# Mutations of a minibinder against a Bacillales ATPase

The target was an ATPase from Bacillales, possibly a single domain of it.

Target sequence: MEKVKSQIEGKTLVVERSFNAPRALVFEAFSTPAHLEAWWGPAGWKTEVRTFEFEPGGTWHYKMTCVDKEQGDYYGMESWGKSTFLEIDPHRKIVYTDAFSDADGHVNPELPVMTITNEFVDIPNGTLFISRSEFTDAESLQQVVEMGAVEGFSSQLERLDAIVSR

Starting binder sequence: MKTLADFMTGEDKKIYKEAMKDVIRLRKKGLTPVETLEEIKKTTDDEDYYDAAIANIEYNLHYYF

Backbone model:
């Protein structure tokens, strides 16, 4: 908790964390399929990147599969996501959407789409990472936070830290 | 077996919202997602309600579960 700061701004969740790594390396963790497969997703789930076109208008299509037998009825469950990159300012900012999809990359229009802005700012001895996740509305954001979204994001960022601190 | 997409329209959205209240209540008591589903499974024999609880947690997967 001390490493991650969070706040709610209307329908946007803002999460901040510093890393003892240069901005380019932290940015690379979000722009490299092999890195994303190493840290993206809940603990006990395996992420597989199907498509990764890292450019404005490009597609990121991925699967998360529960591989932890201790998670009960989740074991073997698959969840697919499809993101579209909107803006890429190398080493400084990534803006993308994230939507639910099927295995063929068809987005389900009945499910919500989130817009995420990730910023990478130089600080003494490292990088300040700032993530702004815009939800459909403030109620949806509050419900997700009450289900543990900040704790889950913090857990993912710890795994990212392990990658960039090597 | 109903999925997250099945719960987003019609009468099934009502079941989804009711299961959401249980999921949030149990999560606030400190239960993990797995423990939450185990507790709900013990208190209902309605398969649609249980599927709705799973769908609520699946929705959270995209928001850093």
């Amino acid at each position: 908790m001390e490493k991650v700061k969070s706040q709610i701004e209307g329908k946007t969740l803002v999460v901040e964390r510093s890393f003892n790594a240069p901005r380019a390396l932290v940015f690379e963790a979000f722009s490299t399929p092999a890195h994303l497969e190493a840290w993206w997703g809940p603990a006990g789930w395996k992420t597989e990147v199907r498509t990764f076109e890292f450019e404005p208008g490009g597609t990121w299509h991925y699967k998360m599969t529960c591989v932890d037998k201790e998670q009960g009825d989740y074991y073997g469950m698959e969840s697919w996501g499809k993101s579209t990159f909107l803006e890429i300012d190398p080493h400084r900012k990534i803006v993308y959407t994230d939507a639910f999809s099927d295995a063929d990359g068809h987005v389900n229009p009945e499910l919500p789409v989130m817009t995420i802005t990730n910023e990478f700012v130089d600080i003494p001895n490292g990088t300040l990472f700032i993530s702004r996740s815009e939800f459909t509305d403030a109620e949806s954001l509050q419900q997700v936070v009450e289900m543990g979204a900040v704790e889950g994001f913090s857990s993912q960022l710890e795994r990212l830290d392990a990658i960039v601190s090597r | 077996m109903k999925t997250l997409a099945d719960f987003m329209t019609g009468e099934d959205k009502k079941i989804y919202k009711e299961a959401m209240k249980d999921v949030i209540r149990l999560r606030k008591k400190g239960l993990t997602p797995v423990e939450t589903l185990e507790e709900i499974k013990k208190t209902t024999d309605d398969e649609d309600y249980y599927d709705a609880a799973i769908a609520n947690i699946e929705y959270n997967l995209h928001y850093y579960f």

All structures and outcomes described here were computed predictions, and none was confirmed by experiment.

## 1. F65G

Given F65G, the model expected essentially unaltered binding, and the starting design remained the baseline. The binder's C-terminal Phe65 had rested on target Pro42, whereas glycine only grazed that proline and target Gly152. In helix 4, binder Ile54 and Glu58 gained contact with target Met77. Either the terminal ring contributed little, or the new packing offset its loss.

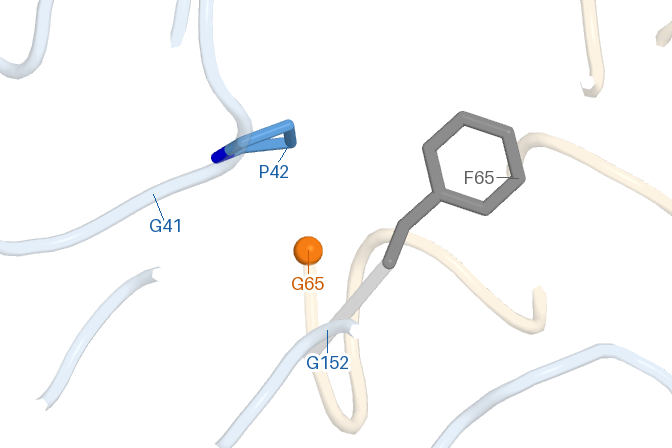
F65G beside target Gly41, Pro42 and Gly152, with the old side chain in gray, the new residue in orange and the target in blue. Each close-up shows one of several predicted models, with close polar atoms joined by dashes; only those that persist from model to model count as bonds in the text.

## 2. A5R/K28E/K41R

The A5R/K28E/K41R variant underperformed the baseline in predicted binding and was dropped. In binder helix 2, Lys28 had formed a salt bridge with target Glu146, and glutamate brought like charges together instead. In helix 3, Arg41 failed to keep the lysine's salt bridge with target Asp73, while position 5 stayed at the margin of the interface. Poorer charge pairing probably explained the decline, although the mutations were not separated.

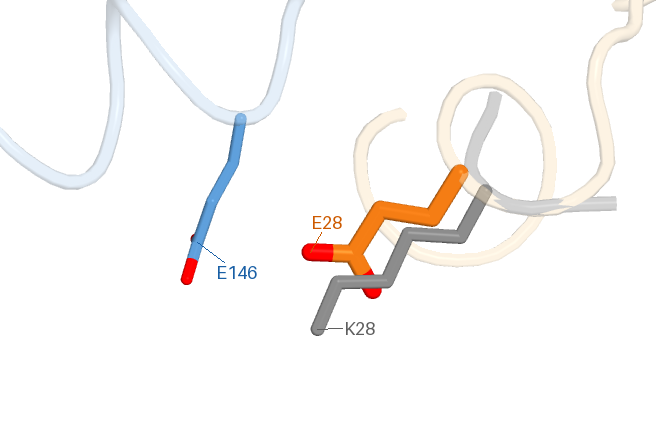
K28E beside target Glu146.

## 3. T3S/V34A/I57L/E58M

As a variant of the baseline, T3S/V34A/I57L/E58M was predicted to be a stronger binder, and all four mutations were carried forward. The clearest change lay in helix 4, where Glu58 had only brushed the target and Met58 settled against target Trp45 and Tyr74. A flexible, nonpolar side chain plausibly suited these rings better than a carboxylate. Binder Ala34 and Leu57 preserved contacts with target Gln71 and Tyr74, respectively, and position 3 made no lasting contact before or after.

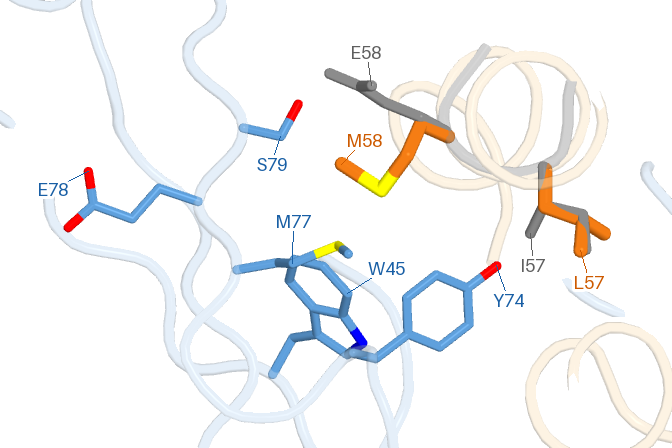
E58M and I57L with target Trp45, Tyr74, Met77, Glu78 and Ser79.

## 4. I54N/Y59I/L61I

With I54N/Y59I/L61I, the model expected improved binding, making this helix 4 variant the baseline. Binder Asn54 exchanged packing on target Met77 for a hydrogen bond to target Tyr74. Ile59 retained target Phe100 but gave up the tyrosine's reach to Pro112 and Val144, and Ile61 kept target Trp45 while shifting from Pro42 to Tyr74.

Their neighbours also adjusted: binder Met58 reached target Met77, binder Tyr63 met target Pro112, and binder Asn60 hydrogen-bonded to the backbone of target Val144. The helix may have fitted better as a whole, but no single mutation could be credited.

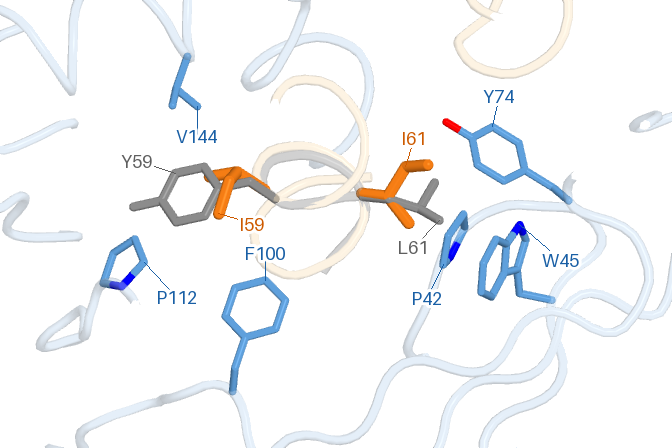
L61I and Y59I with target Pro42, Trp45, Tyr74, Phe100, Pro112 and Val144.

## 5. L4W/V23F/N56M/I61E

Predicted binding of L4W/V23F/N56M/I61E fell far below that of the baseline, which was retained. Binder Leu4 had lain against target Phe100 and Leu111, binder Val23 and Asn56 against target Met147, and binder Ile61 against target Trp45 and Tyr74. The variant could not be placed reliably, so its contacts were unknown. Crowding by larger side chains and a charge facing aromatic rings were both possible causes.

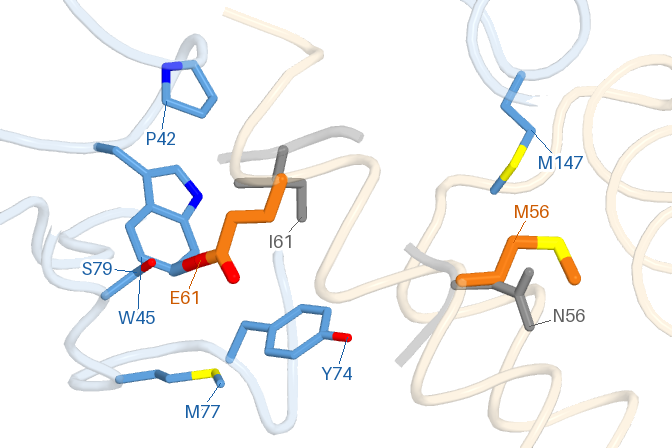
I61E and N56M with target Pro42, Trp45, Tyr74, Met77, Ser79 and Met147.

## 6. M58E

The reversion M58E was modelled as a weaker binder and was not kept. Binder Met58 had covered target Trp45, Tyr74 and Met77, whereas glutamate merely skimmed target Met77 and Phe100. The binder also lost the Asn60 hydrogen bond and the contact of Phe65 with target Pro42. This single mutation supported the inference that methionine's nonpolar packing had contributed to the gain in variant 3.

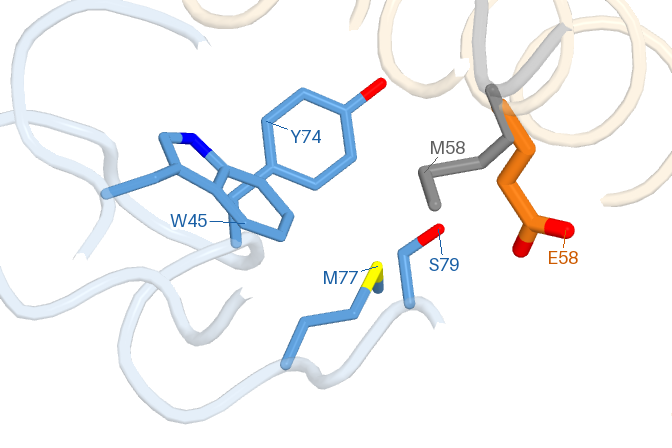
M58E with target Trp45, Tyr74, Met77 and Ser79.

## 7. M58F/I59M/Y63E/F65Y

Given M58F/I59M/Y63E/F65Y, the model expected greatly diminished binding, and the baseline stood. Binder Tyr63 had nestled among target Asp98, Phe100, Pro112 and Met114, hydrogen-bonding to the backbones of Asp98 and Pro112. Glutamate kept only the Met114 contact, and its charge may have been poorly suited to a largely nonpolar site bordered by an aspartate.

The other mutations could have shared responsibility. Binder Phe58 left target Trp45 and Tyr74 for Ser79 and Phe100, and binder Tyr65 loosened from target Pro42, although binder Met59 added contact with target Pro112.

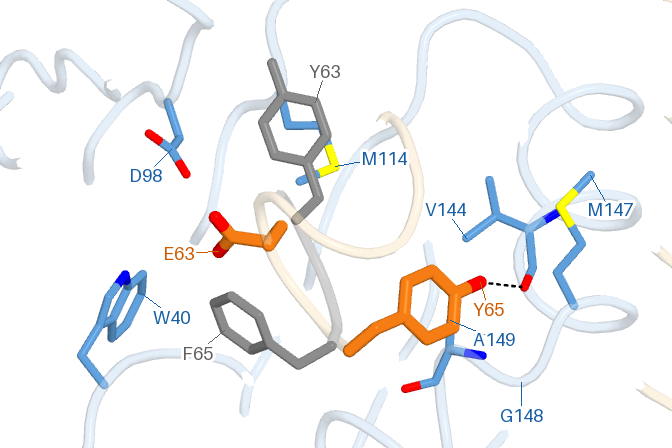
F65Y and Y63E with target Trp40, Asp98, Met114, Val144, Met147, Gly148 and Ala149.

## 8. N56H

The N56H variant trailed the baseline in computed binding and was set aside. At this helix 4 position, histidine lay against target Met147 just as asparagine had, while binder Tyr63 lost its packing on target Pro112. The larger ring may have nudged the helix, but the contacts at position 56 did not themselves explain the result.

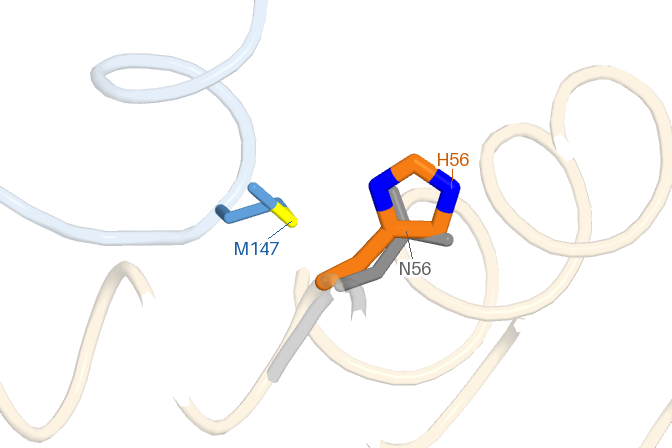
N56H beside target Met147.

## 9. I24R

Relative to the baseline, I24R was predicted to be a much weaker binder and was discarded. In helix 2, Ile24 had touched target Glu146 and Met147. Arginine formed a salt bridge with the former and still met the latter, but binder Met20 and Asn56 both lost Met147, and binder Asn60 lost its bond to target Val144. The new ion pair apparently could not repay the disturbance around it.

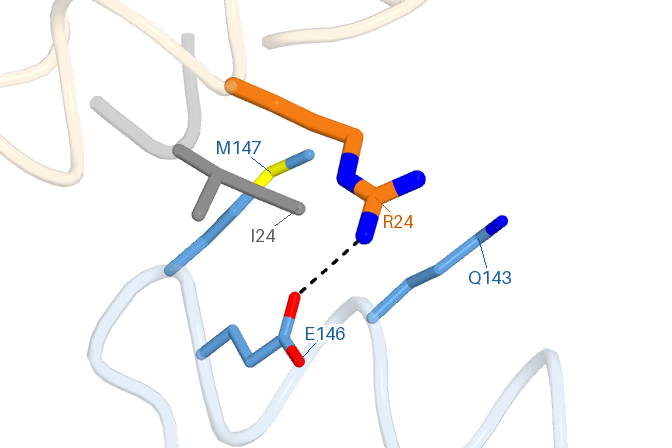
I24R with target Gln143, Glu146 and Met147.

## 10. N54Y/Y63M/Y64F

For N54Y/Y63M/Y64F, the model expected sharply reduced binding, leaving the baseline unchanged. Binder Tyr54 lay against target Asp73, Tyr74 and Met77 without the asparagine's hydrogen bond. Met63 touched target Pro112, Met114 and Phe135 but lacked the tyrosine's bonds to the target backbone. Phe64 filled the same largely hydrophobic pocket as Tyr64, without a hydroxyl to bond with target Ser133.

Each mutation thus removed side-chain hydrogen bonding, and the bond from binder Asn60 disappeared too. Packing alone seemed an inadequate substitute, although the individual costs were unresolved.

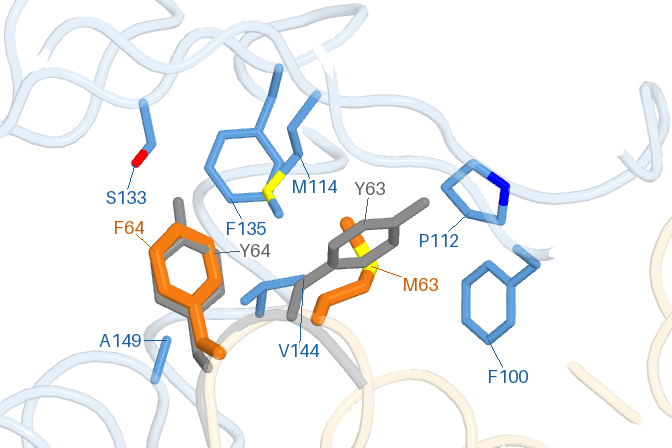
Y64F and Y63M with target Phe100, Pro112, Met114, Ser133, Phe135, Val144 and Ala149.

## 11. N60L

The N60L variant outperformed the baseline in predicted binding and replaced it. In helix 4, leucine surrendered the hydrogen bond to the backbone of target Val144, kept target Met147 and added target Ala149. Binder Ile61, His62 and Tyr63 gained packing on target Pro42, Asp98 and Phe135, respectively.

The improvement came even though binder Ile24 left target Met147 and binder Lys28 lost its salt bridge. Leucine resembles asparagine in size but costs less to remove from water, which probably favored it on this nonpolar patch.

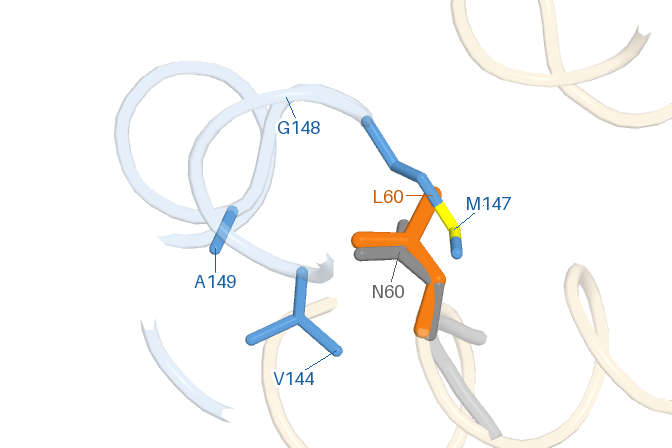
N60L with target Val144, Met147, Gly148 and Ala149.

## 12. V23W

As a variant of the new baseline, V23W was computed to be a far weaker binder and was rejected. Both side chains met target Met147 from helix 2, so the differences appeared in helix 4. Binder Met58 and Ile61 lost target Tyr74 and gained Ser79 and Trp45, respectively, while binder Leu57 took up Tyr74. Binder His62 also lost packing on target Asp98. The bulky indole may have forced the neighbouring helix into a poorer position.

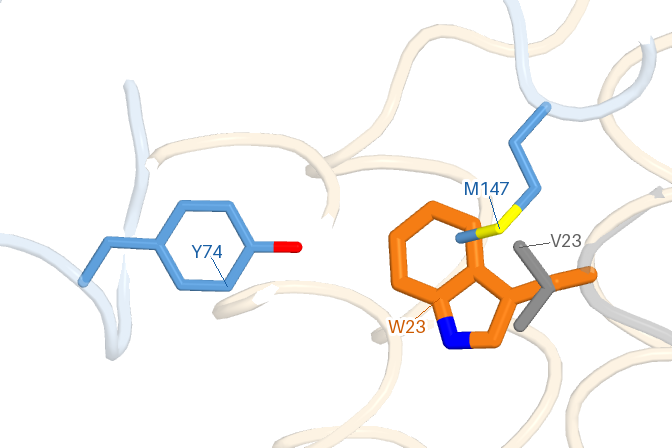
V23W with target Tyr74 and Met147.

## 13. N54Y

Given N54Y alone, the model expected diminished binding, so Asn54 was retained. Tyrosine replaced the hydrogen bond to target Tyr74 with packing on that residue and target Met77. As in variant 10, binder Met58 lost Met77, suggesting that the ring competed for the same surface. Packing of binder Ala5 on target Leu111 and of binder His62 on target Asp98 also lapsed.

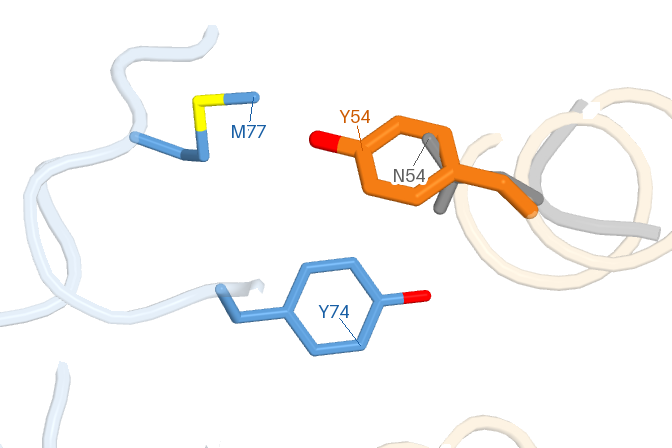
N54Y with target Tyr74 and Met77.

## 14. I24V/L37R/Y50V/Y63L

Modelled binding of I24V/L37R/Y50V/Y63L fell short of the baseline, and none of the mutations was kept. Binder Leu63 held only target Met114, forfeiting target Phe100, Phe135 and Pro112, including the backbone hydrogen bond. Binder Val50 lost the tyrosine's bond to target Asp73. By contrast, binder Val24 still met target Glu146, and binder Arg37 kept target Tyr74 while adding Asp73. Removal of the tyrosines was the likelier cause, though it was not isolated.

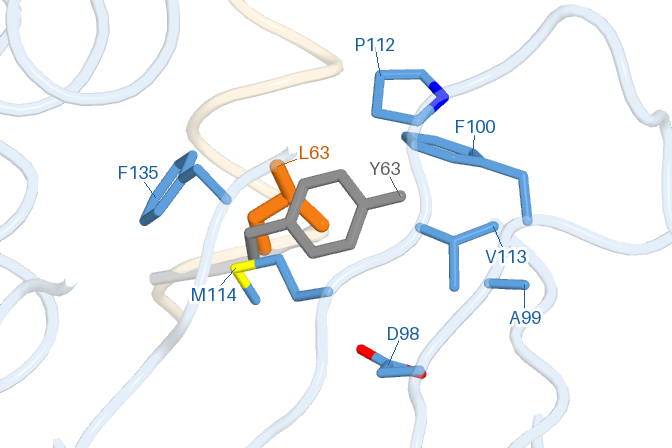
Y63L with target Asp98, Ala99, Phe100, Pro112, Val113, Met114 and Phe135.

## 15. N56H

On the baseline containing Leu60, N56H was again predicted to be a weaker binder and was dropped. Histidine still touched target Met147. Binder Tyr63 moved from target Phe135 toward Asp98, and in helix 1, Leu4 lost target Phe100 and Ala5 lost target Leu111. New hydrogen bonds from binder Ser3 and Tyr63 did not compensate. Both tests of histidine altered the contacts of Tyr63, consistent with an indirect effect on how the binder sat.

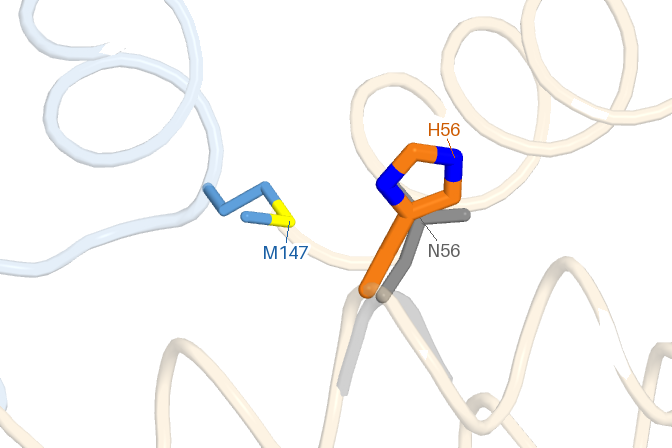
N56H with target Met147.

## 16. N56Y/M58Y/H62W

With N56Y/M58Y/H62W, the model expected much poorer binding, and the baseline was retained. Binder His62 had fitted against target Asp98, Ala99 and Phe100, hydrogen-bonding to Asp98 and the Ala99 backbone. Binder Asn56 had met target Met147, and binder Met58 target Tyr74 and Met77. No dependable arrangement emerged for the variant, so overcrowding of helix 4 by large rings remained a conjecture.

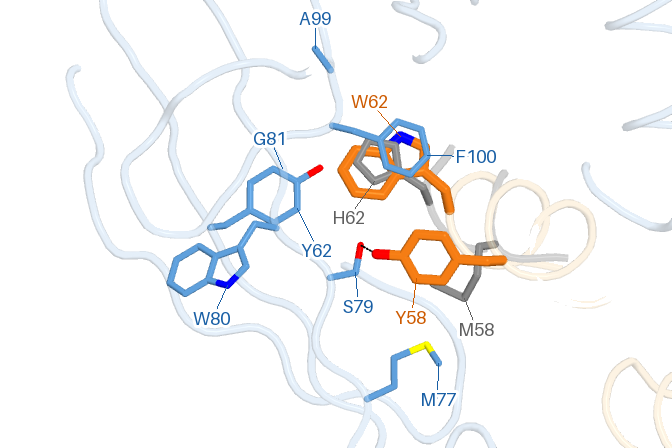
H62W and M58Y with target Tyr62, Met77, Ser79, Trp80, Gly81, Ala99 and Phe100.

## The final design and the target's preferences

The best design was variant 11, which carried T3S/V34A/I54N/I57L/E58M/Y59I/N60L/L61I. Its interface was modelled with confidence, and its predicted binding was far better than that of the starting design.

Final binder sequence: MKSLADFMTGEDKKIYKEAMKDVIRLRKKGLTPAETLEEIKKTTDDEDYYDAANANLMILIHYYF

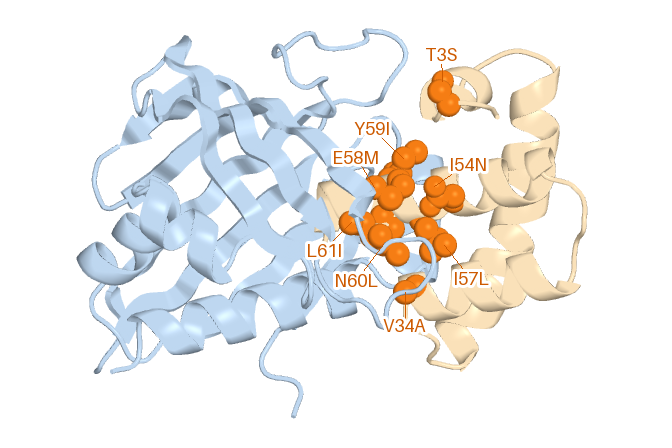
The final complex, with the target in pale blue, the binder in pale orange and the side chains that differ from the start as orange spheres.

The predictions favored an interface carried by binder helix 4, with moderately sized nonpolar side chains along its middle. Met58 against target Tyr74 and Met77, and Leu60 against target Met147 and Ala149, each had support from a single mutation. Ile59 on target Phe100 and Ile61 on target Pro42 and Tyr74 were favored only as part of a group.

The same helix supplied specific hydrogen bonds. Binder Asn54, bonded to target Tyr74, was preferred to tyrosine. Binder His62 bonded to target Asp98, binder Tyr63 to the backbone of target Pro112, and binder Tyr64 to target Ser133. These last three positions appeared to need rings that both packed and hydrogen-bonded, though they were changed only alongside other mutations. The terminal Phe65 seemed dispensable in the starting design.

Around target Met147, the predictions favored keeping the binder's compact Val23, Ile24 and Asn56. They disfavored added bulk at those positions, glutamate at position 58, and combinations that put glutamate at 28, 61 or 63 or broke the bonds from binder Lys41 or Tyr50 to target Asp73. A new salt bridge or a larger ring did not ensure better predicted binding when neighbouring contacts were lost in exchange.